# Antibody variants against an FHA domain-containing protein

One arginine stands out on this target, an FHA domain-containing protein. It sits in a loop and meets both the heavy and light chains of the starting antibody Fv.

Target sequence: MLGRSTDADVRIDDPGVSRRHCEIRTGTPSTIQDLGSTNGIVVDGQHTTRATLRDGSRIVVGSTTVIYRQAEG

Starting Fv: VH: QVQLVQSGAEVKKPGSSVKVSCKASGGSLSDYEISWVRQAPGQGLEYLGYIFGSELGANYNEKFKGRVTITADKSTSTAYMELSSLRSEDTAVYYCARYTRGRRYKVPDEYVWGQGTMVTVSS VL: DVVMTQSPLSLPVTLGQPASISCRSSQSLVDSKGISYLNWFQQRPGQSPRRLIYKASNRDSGVPDRFSGSGSGTDFTLKISRVEAEDVGVYYCMQNYWDIDTFGQGTKLEIK

The predicted pose of the binder on its target:
Amino acid sequence: MLGRSTDADVRIDDPGVSRRHCEIRTGTPSTIQDLGSTNGIVVDGQHTTRATLRDGSRIVVGSTTVIYRQAEG
Amino acid sequence: QVQLVQSGAEVKKPGSSVKVSCKASGGSLSDYEISWVRQAPGQGLEYLGYIFGSELGANYNEKFKGRVTITADKSTSTAYMELSSLRSEDTAVYYCARYTRGRRYKVPDEYVWGQGTMVTVSS
Amino acid sequence: DVVMTQSPLSLPVTLGQPASISCRSSQSLVDSKGISYLNWFQQRPGQSPRRLIYKASNRDSGVPDRFSGSGSGTDFTLKISRVEAEDVGVYYCMQNYWDIDTFGQGTKLEIK
């Protein structure tokens, strides 16, 4: 879970980010889900509530850009 | 023991605003989220929204968006909820609650409630 | 919009007997780690609410072990193994998986 909350897996200290902003579920494909955030999510330039992710996908939450990396083994 | 102390009861006229305070005992608001919940007489609990710590980021139940504003003052460890354009249906007890979700295995009470503030809206 | 639906809304129980309250969520409350973000609150007459259960099945500090929570995803249950006089009040489920918390309607527990 990405958010400002102290229990977030990825804590983003950005006033435009909600306490529980979104969640990434790894898989084939990986997905991202907005959790009802104030400002939503932008994935590869598109505002959405849910999207698939690939290695290098650009995720914007508030004013923060996060790059999704899929570790390969 | 953490305590949340709220401001006293208020009687308001329709169309006015009310601002309820919630003071946290001990420490900074930066480590807490403060939620606001109301309960009309004989009714259930209704979530209004939250503010996270001393930052100005708040999120609201869509039902109240545009009428509710939640703020905090770090220097006094006090959160505020202001509800504008009051109607008789806004008559309720208004609670603040502190929510702490720790990553460590032991954290003191995570949902501590204030004593409630009765707001009565009548002509 | 996450709607929480409790059943029953009124629960008369004989002292010493078990009680069971159901809560259903319109959307899943389970995260990628299998944790369900469902809480149970008790409100005794004239008092502020008190949390009993968090993350579906964990008792909060000081909550008697006769209270237990179960369920995952969308369907949850609060059980009281032996109802005592002090258990009279209204019980609420609440989800905090989605950013805006939502409560069930409440279940009023009374002694017959």
């Amino acid at each position: 879970m990405l958010g400002r909350s102290t229990d977030a897996d990825v804590r983003i200290d950005d006033p435009g980010v909600s306490r529980r902003h979104c969640e990434i579920r790894t898989g084939t494909p990986s997905t991202i889900q907005d959790l009802g955030s104030t400002n939503g999510i932008v994935v590869d330039g598109q505002h959405t509530t849910r999207a698939t992710l690939r290695d290098g996908s650009r995720i914007v939450v508030g004013s923060t850009t996060v790059i999704y990396r899929q570790a390969e083994g | 023991q953490v305590q949340l102390v709220q401001s006293g009861a208020e009687v308001k006229k329709p169309g006015s605003s009310v601002k309820v305070s919630c003071k946290a005992s001990g420490g900074s608001l930066s480590d807490y989220e403060i939620s606001w919940v109301r309960q009309a007489p004989g009714q259930g609990l209704e979530y209004l929204g939250y503010i996270f710590g001393s930052e100005l980021g708040a999120n609201y139940n869509e039902k109240f968006k545009g009428r509710v504003t939640i703020t905090a003052d770090k220097s006094t460890s006090t959160a505020y909820m202001e509800l504008s354009s009051l109607r008789s249906e806004d008559t309720a007890v208004y609670y603040c609650a502190r929510y702490t979700r720790g990553r460590r295995y032991k954290v003191p009470d995570e949902y501590v409630w204030g004593q409630g503030t009765m707001v009565t809206v009548s002509s | 919009d996450v709607v929480m639906t409790q059943s029953p809304l009124s629960l008369p129980v004989t002292l010493g007997q078990p009680a069971s309250i159901s809560c259903r969520s319109s959307q899943s409350l389970v995260d990628s780690k299998g944790i369900s973000y469902l809480n149970w609150f008790q409100q005794r007459p004239g008092q502020s609410p008190r949390r009993l259960i968090y993350k579906a099945s964990n008792r909060d500090s000081g909550v008697p072990d006769r209270f237990s929570g179960s369920g995952s995803g969308t369907d949850f249950t609060l059980k009281i193994s032996r109802v005592e006089a002090e258990d009279v009040g209204v019980y609420y489920c609440m989800q905090n998986y989605w950013d805006i918390d939502t409560f069930g309607q409440g279940t009023k527990l009374e002694i017959k």

Every structure and binding outcome here comes from a computer prediction, with nothing measured. H: and L: mark the antibody's heavy and light chains, unprefixed residues belong to the target, and numbering runs sequentially along each chain. Each trial is compared with the parent sequence, meaning the best design so far.

Trial 1. L:Asp31Asn + L:Trp98Gly neutralizes a CDR-L1 acid near Glu23 and removes a CDR-L3 ring that rests against Gln33 and Leu35. The variant is expected to be a weaker binder. It has no reliable placement on the target. Lost tryptophan packing is a plausible cause, but the two swaps cannot be separated here.

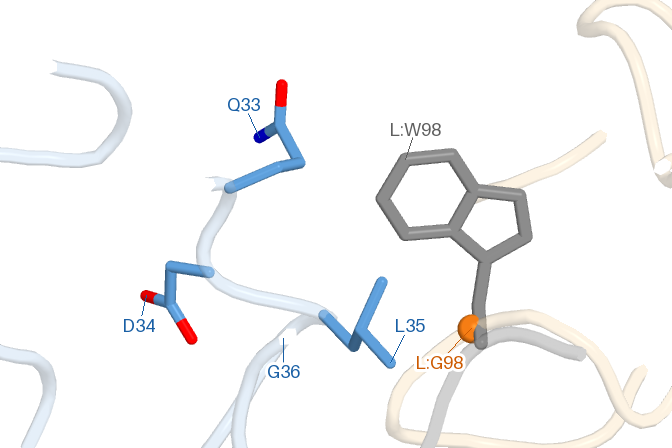
L:Trp98Gly overlaid on the earlier pose near Gln33 and Leu35, with the old side chain gray, the new residue orange and target residues blue. The close-ups each come from a single predicted structure, whose polar contacts are dashed; the discussion ignores those that don't recur across predictions.

Trial 2. H:Glu55Tyr + L:Asp99Tyr replaces two acids with rings. H:Glu55, in CDR-H2, forms a salt bridge with Arg4, while L:Asp99, in CDR-L3, forms one with Arg19 and hydrogen bonds to the backbone of Arg20 and Leu35. A weaker binder is expected, and its pose is uncertain. Giving up either charge pair could be responsible.

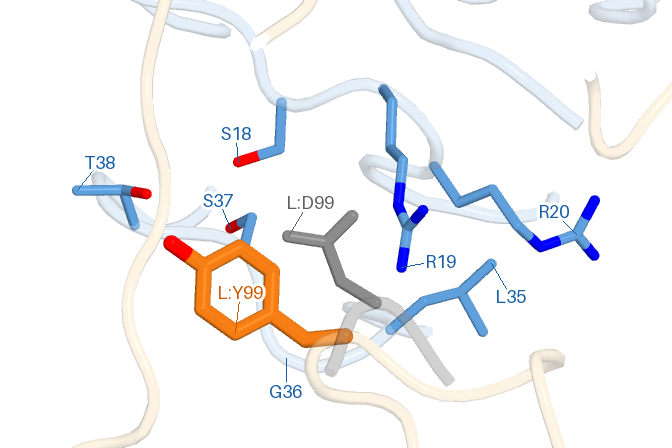
L:Asp99Tyr overlaid on the earlier pose, beside Arg19, Arg20 and Leu35.

Trial 3. H:Phe52Gly + L:Asp31Asn removes a CDR-H2 ring lying against Arg4 and Ser5, along with the negative charge near Glu23. This pair is expected to make a stronger binder and becomes the parent sequence. The backbone of H:Gly52 hydrogen bonds to Arg4, that of L:Asn31 to Arg25, and H:Ser54 gains a bond to Asp13. Relief of charge repulsion may contribute, though this trial alone credits neither swap.

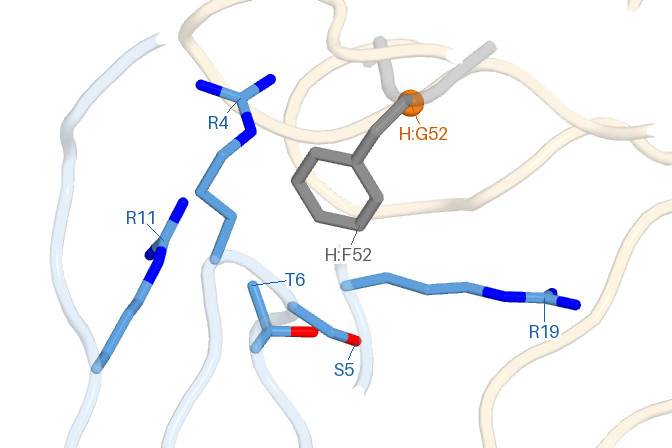
H:Phe52Gly with Arg4, Ser5 and Thr6.

Trial 4. H:Tyr50Trp + L:Tyr97Ser changes two tyrosines. H:Tyr50, in CDR-H2, lies against Arg19 and hydrogen bonds to its backbone, while L:Tyr97, in CDR-L3, bonds to Arg25 and touches Leu35. The result is expected to be a much weaker binder. No dependable pose emerges, and either swap might spoil a close fit.

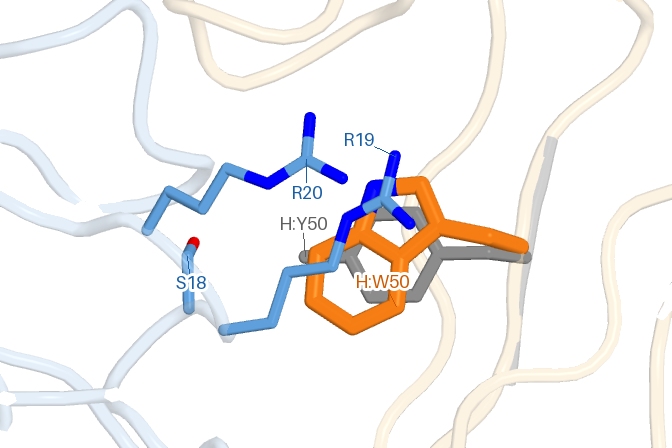
H:Tyr50Trp overlaid on the earlier pose, near Ser18, Arg19 and Arg20.

Trial 5. L:Tyr97Gln puts a flexible amide in place of the ring that meets Arg25 and Leu35. The prediction is a much weaker binder, with no trustworthy contacts to inspect. Glutamine can hydrogen bond, but probably lacks tyrosine's reach and flat packing surface.

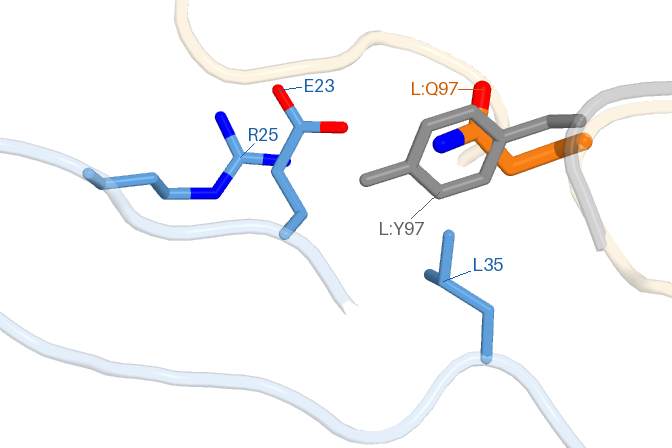
L:Tyr97Gln overlaid on the earlier pose, with Glu23, Arg25 and Leu35.

Trial 6. L:Lys33Asp reverses the charge of a CDR-L1 residue that forms a salt bridge with Asp9. This variant is expected to be a weaker binder. Its placement is unclear, but the swap likely turns an attraction into repulsion between two acids.

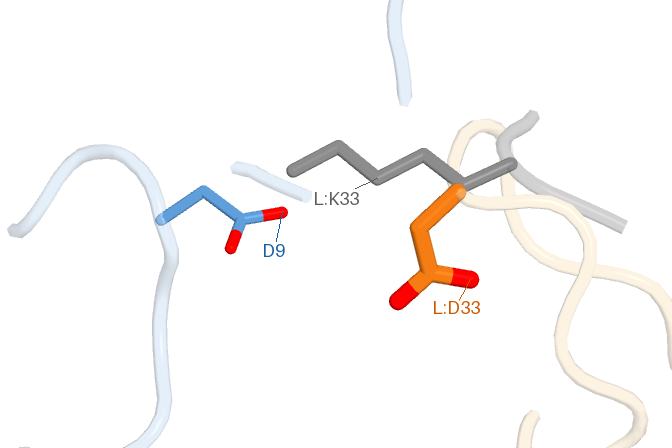
L:Lys33Asp and the target's Asp9.

Trial 7. L:Asp99Tyr, now on its own, replaces the acid that pairs with Arg19 and also contacts Arg20 and Leu35. A much weaker binder is expected. The complex cannot be modelled with confidence, presumably because a bulky, neutral ring suits this basic loop poorly.

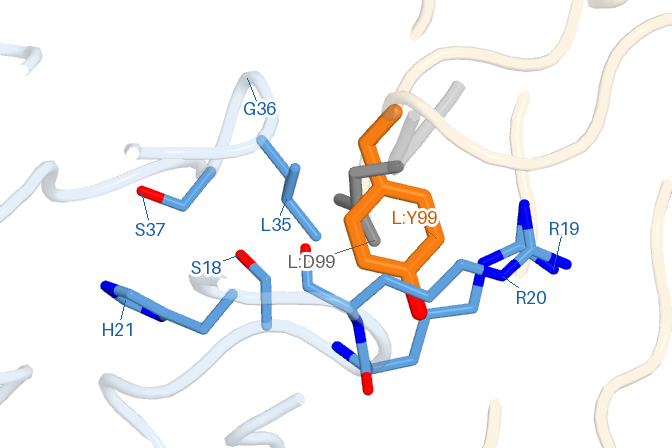
L:Asp99Tyr overlaid on the earlier pose, among Ser18, Arg19, Arg20 and Leu35.

Trial 8. H:Arg103Lys shortens a CDR-H3 side chain that lies against Asp7 and Asp9 and hydrogen bonds to the Ala8 backbone. The variant is expected to be a stronger binder, so the swap is kept. The lysine only grazes Asp7, while H:Arg101 gains packing against Arg20. Positive charge remains near the acidic loop, but the contacts do not clearly explain the gain.

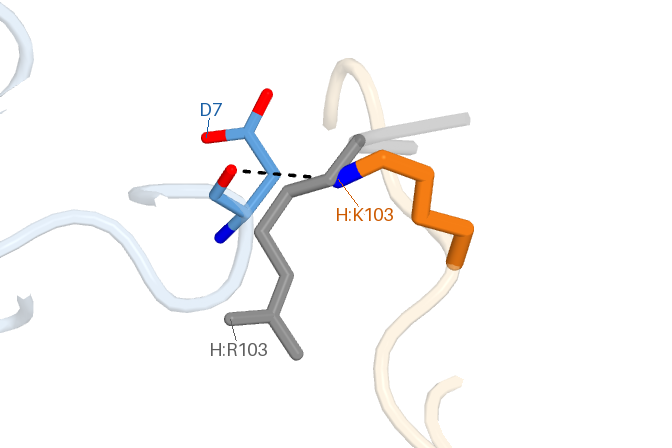
H:Arg103Lys beside Asp7, with the earlier binder overlaid on the new pose.

Trial 9. L:Tyr97Leu puts a purely hydrophobic side chain where the tyrosine now bonds to both Glu23 and Arg25 and touches Leu35. It is expected to give a much weaker binder, and no clear pose is found. Leucine might still pack against Leu35, but its side chain offers the charged pair no hydrogen bonds.

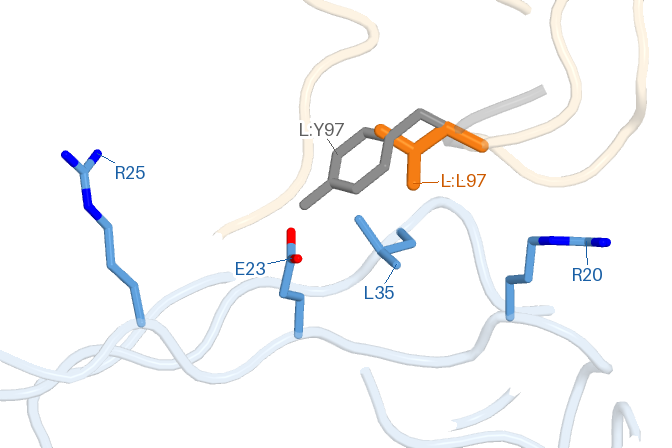
L:Tyr97Leu with Glu23, Arg25 and Leu35.

Trial 10. H:Gly52Phe restores the starting ring where glycine contacts Arg4 through its backbone. Expected to be a stronger binder, this variant becomes the parent sequence. The ring again rests on Arg4 and Ser5, and H:Leu56 meets Pro15, although the H:Ser54 bond to Asp13 goes. Phenylalanine seems to fit this surface well, which suggests that trial 3 owed its gain to L:Asp31Asn.

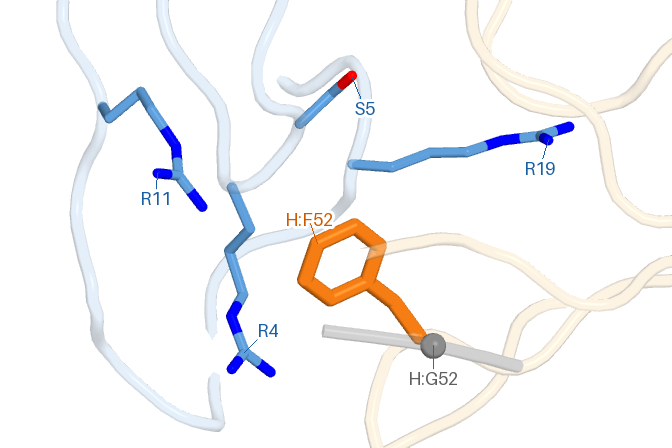
H:Gly52Phe next to Arg4 and Ser5.

Trial 11. L:Asp99Gln substitutes a longer, neutral amide for the acid that engages Arg19, Arg20 and Leu35. Here the expectation is a much weaker binder. Glutamine keeps the backbone bonds to Arg19 and Leu35 and adds contact with Ser18, but loses the salt bridge and the Arg20 contacts. H:Tyr50 also loses its bond to Arg19. Polarity apparently cannot stand in for aspartate's charge and compact shape.

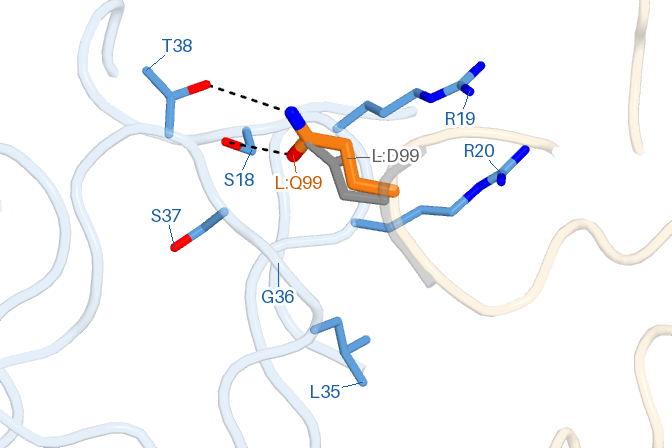
L:Asp99Gln among Ser18, Arg19, Arg20 and Leu35.

Trial 12. L:Asn31Asp returns the starting acid to a position whose backbone bonds to Arg25. The variant is expected to be a much weaker binder. That bond disappears, the acid sits near Glu23, and L:Ser32 no longer packs against Glu23. Since aspartate and asparagine are nearly the same shape, charge repulsion is the likely cause.

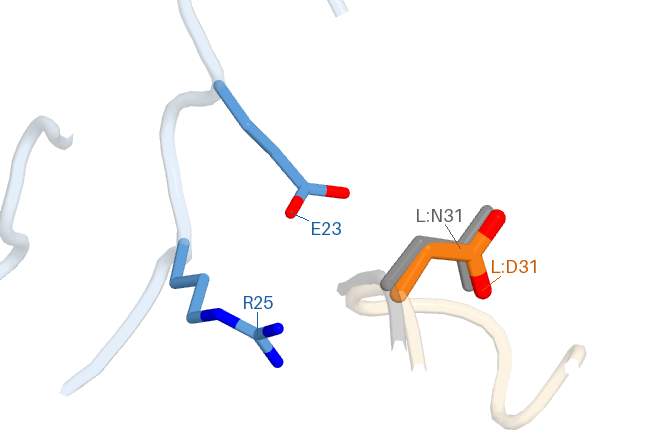
L:Asn31Asp with Glu23 and Arg25.

Trial 13. L:Tyr97Trp enlarges the ring that touches Leu35 and hydrogen bonds to Glu23 and Arg25. A much weaker binder is predicted. Tryptophan lies against Glu23 and Leu35 but makes neither hydrogen bond. Together with the other swaps here, this suggests that the ring and its hydroxyl are needed together.

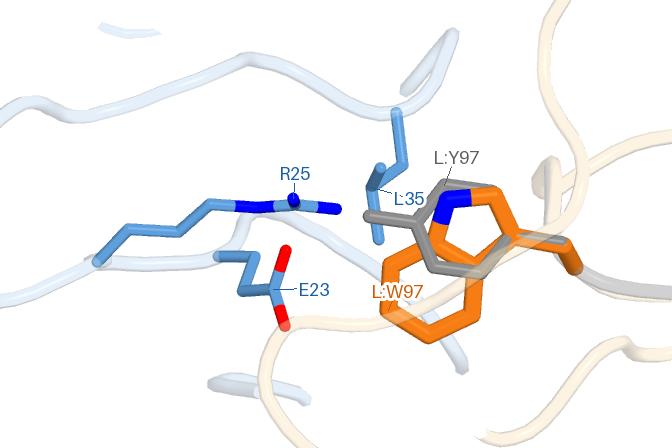
L:Tyr97Trp beside Glu23, Arg25 and Leu35.

Trial 14. H:Phe52Trp puts a larger aromatic in place of the ring on Arg4 and Ser5. This is expected to be a much weaker binder. Tryptophan keeps both contacts and adds Thr6, while L:Tyr97 loses its bond to Glu23. The local contacts do not explain the drop, though extra bulk may shift the wider interface.

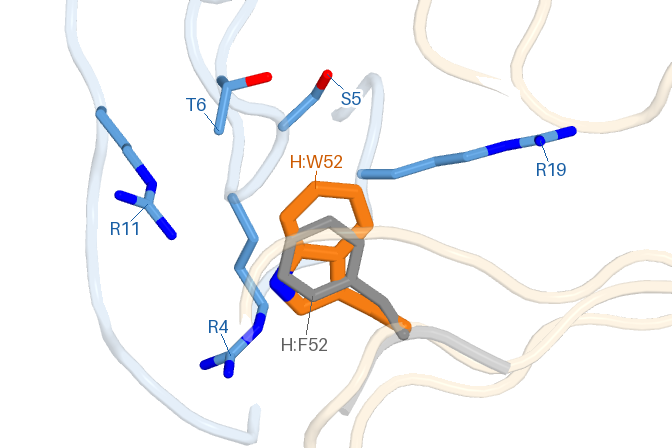
H:Phe52Trp with Arg4, Ser5 and Thr6.

Trial 15. H:Tyr50Trp, alone this time, replaces the tyrosine that flanks Arg19 and bonds to its backbone. The swap is expected to yield a much weaker binder, with no reliable pose. Tryptophan lacks the hydroxyl and may crowd the arginine.

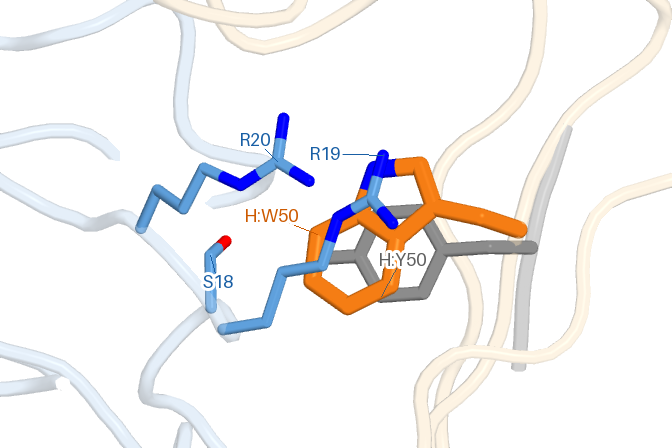
H:Tyr50Trp overlaid on the earlier pose, beside Ser18, Arg19 and Arg20.

Trial 16. L:Trp98Tyr shrinks the ring that covers Gln33 and Leu35, at a position whose backbone bonds to Arg20. The expected result is a much weaker binder. Tyrosine retains the backbone bond and the Leu35 contact but loses Gln33, and heavy-chain contacts from H:Leu56 and H:Ala58 also go. The broader ring seems necessary to span this patch.

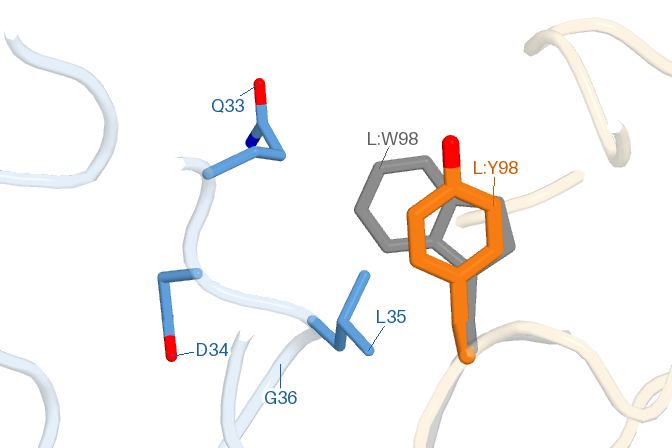
L:Trp98Tyr near Gln33 and Leu35.

Trial 17. H:Arg104Gly removes a CDR-H3 side chain that has no consistent contact with the target. The variant is expected to be a stronger binder, and the swap is kept. Glycine makes no lasting contact either, so the interface offers no direct explanation. Altered loop flexibility or charge is a possibility.

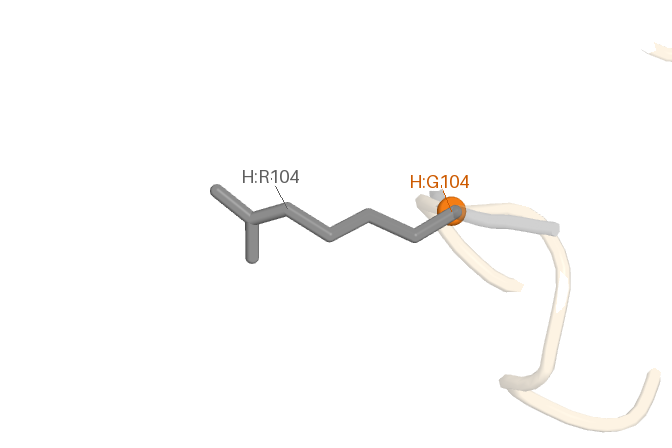
H:Arg104Gly, with no target residue close enough to draw.

The best design in the series is that of trial 17. It differs from the start by H:Arg103Lys + H:Arg104Gly + L:Asp31Asn and is expected to be a much stronger binder, with a confidently modelled interface.

Final Fv: VH: QVQLVQSGAEVKKPGSSVKVSCKASGGSLSDYEISWVRQAPGQGLEYLGYIFGSELGANYNEKFKGRVTITADKSTSTAYMELSSLRSEDTAVYYCARYTRGKGYKVPDEYVWGQGTMVTVSS VL: DVVMTQSPLSLPVTLGQPASISCRSSQSLVNSKGISYLNWFQQRPGQSPRRLIYKASNRDSGVPDRFSGSGSGTDFTLKISRVEAEDVGVYYCMQNYWDIDTFGQGTKLEIK

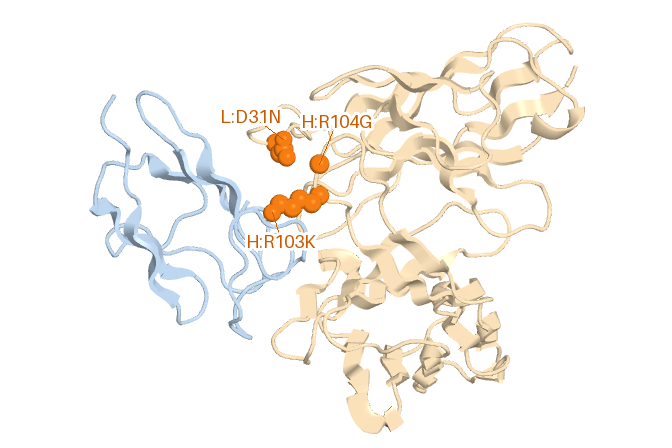
The whole final complex, with the target pale blue, the binder pale orange and side chains that differ from the start as orange spheres.

The predictions favor a binder that meets Arg19 and Arg20 with acids. L:Asp99 is central, supported by H:Glu33 and L:Asp101, which are not varied here. Near the target's own acids the preference changes, to neutral L:Asn31 beside Glu23 and positive L:Lys33 opposite Asp9. In CDR-H3, H:Lys103 and H:Gly104 are preferred to arginines, for reasons the contacts leave open.

They also favor a particular aromatic at each packing site: H:Tyr50 against Arg19, H:Phe52 on Arg4 and Ser5, L:Tyr97 reaching Glu23, Arg25 and Leu35, and L:Trp98 across Gln33 and Leu35. The swaps to avoid are those that put an acid near Glu23 or Asp9, neutralize L:Asp99, or remove or resize these rings, even when the replacement is another aromatic.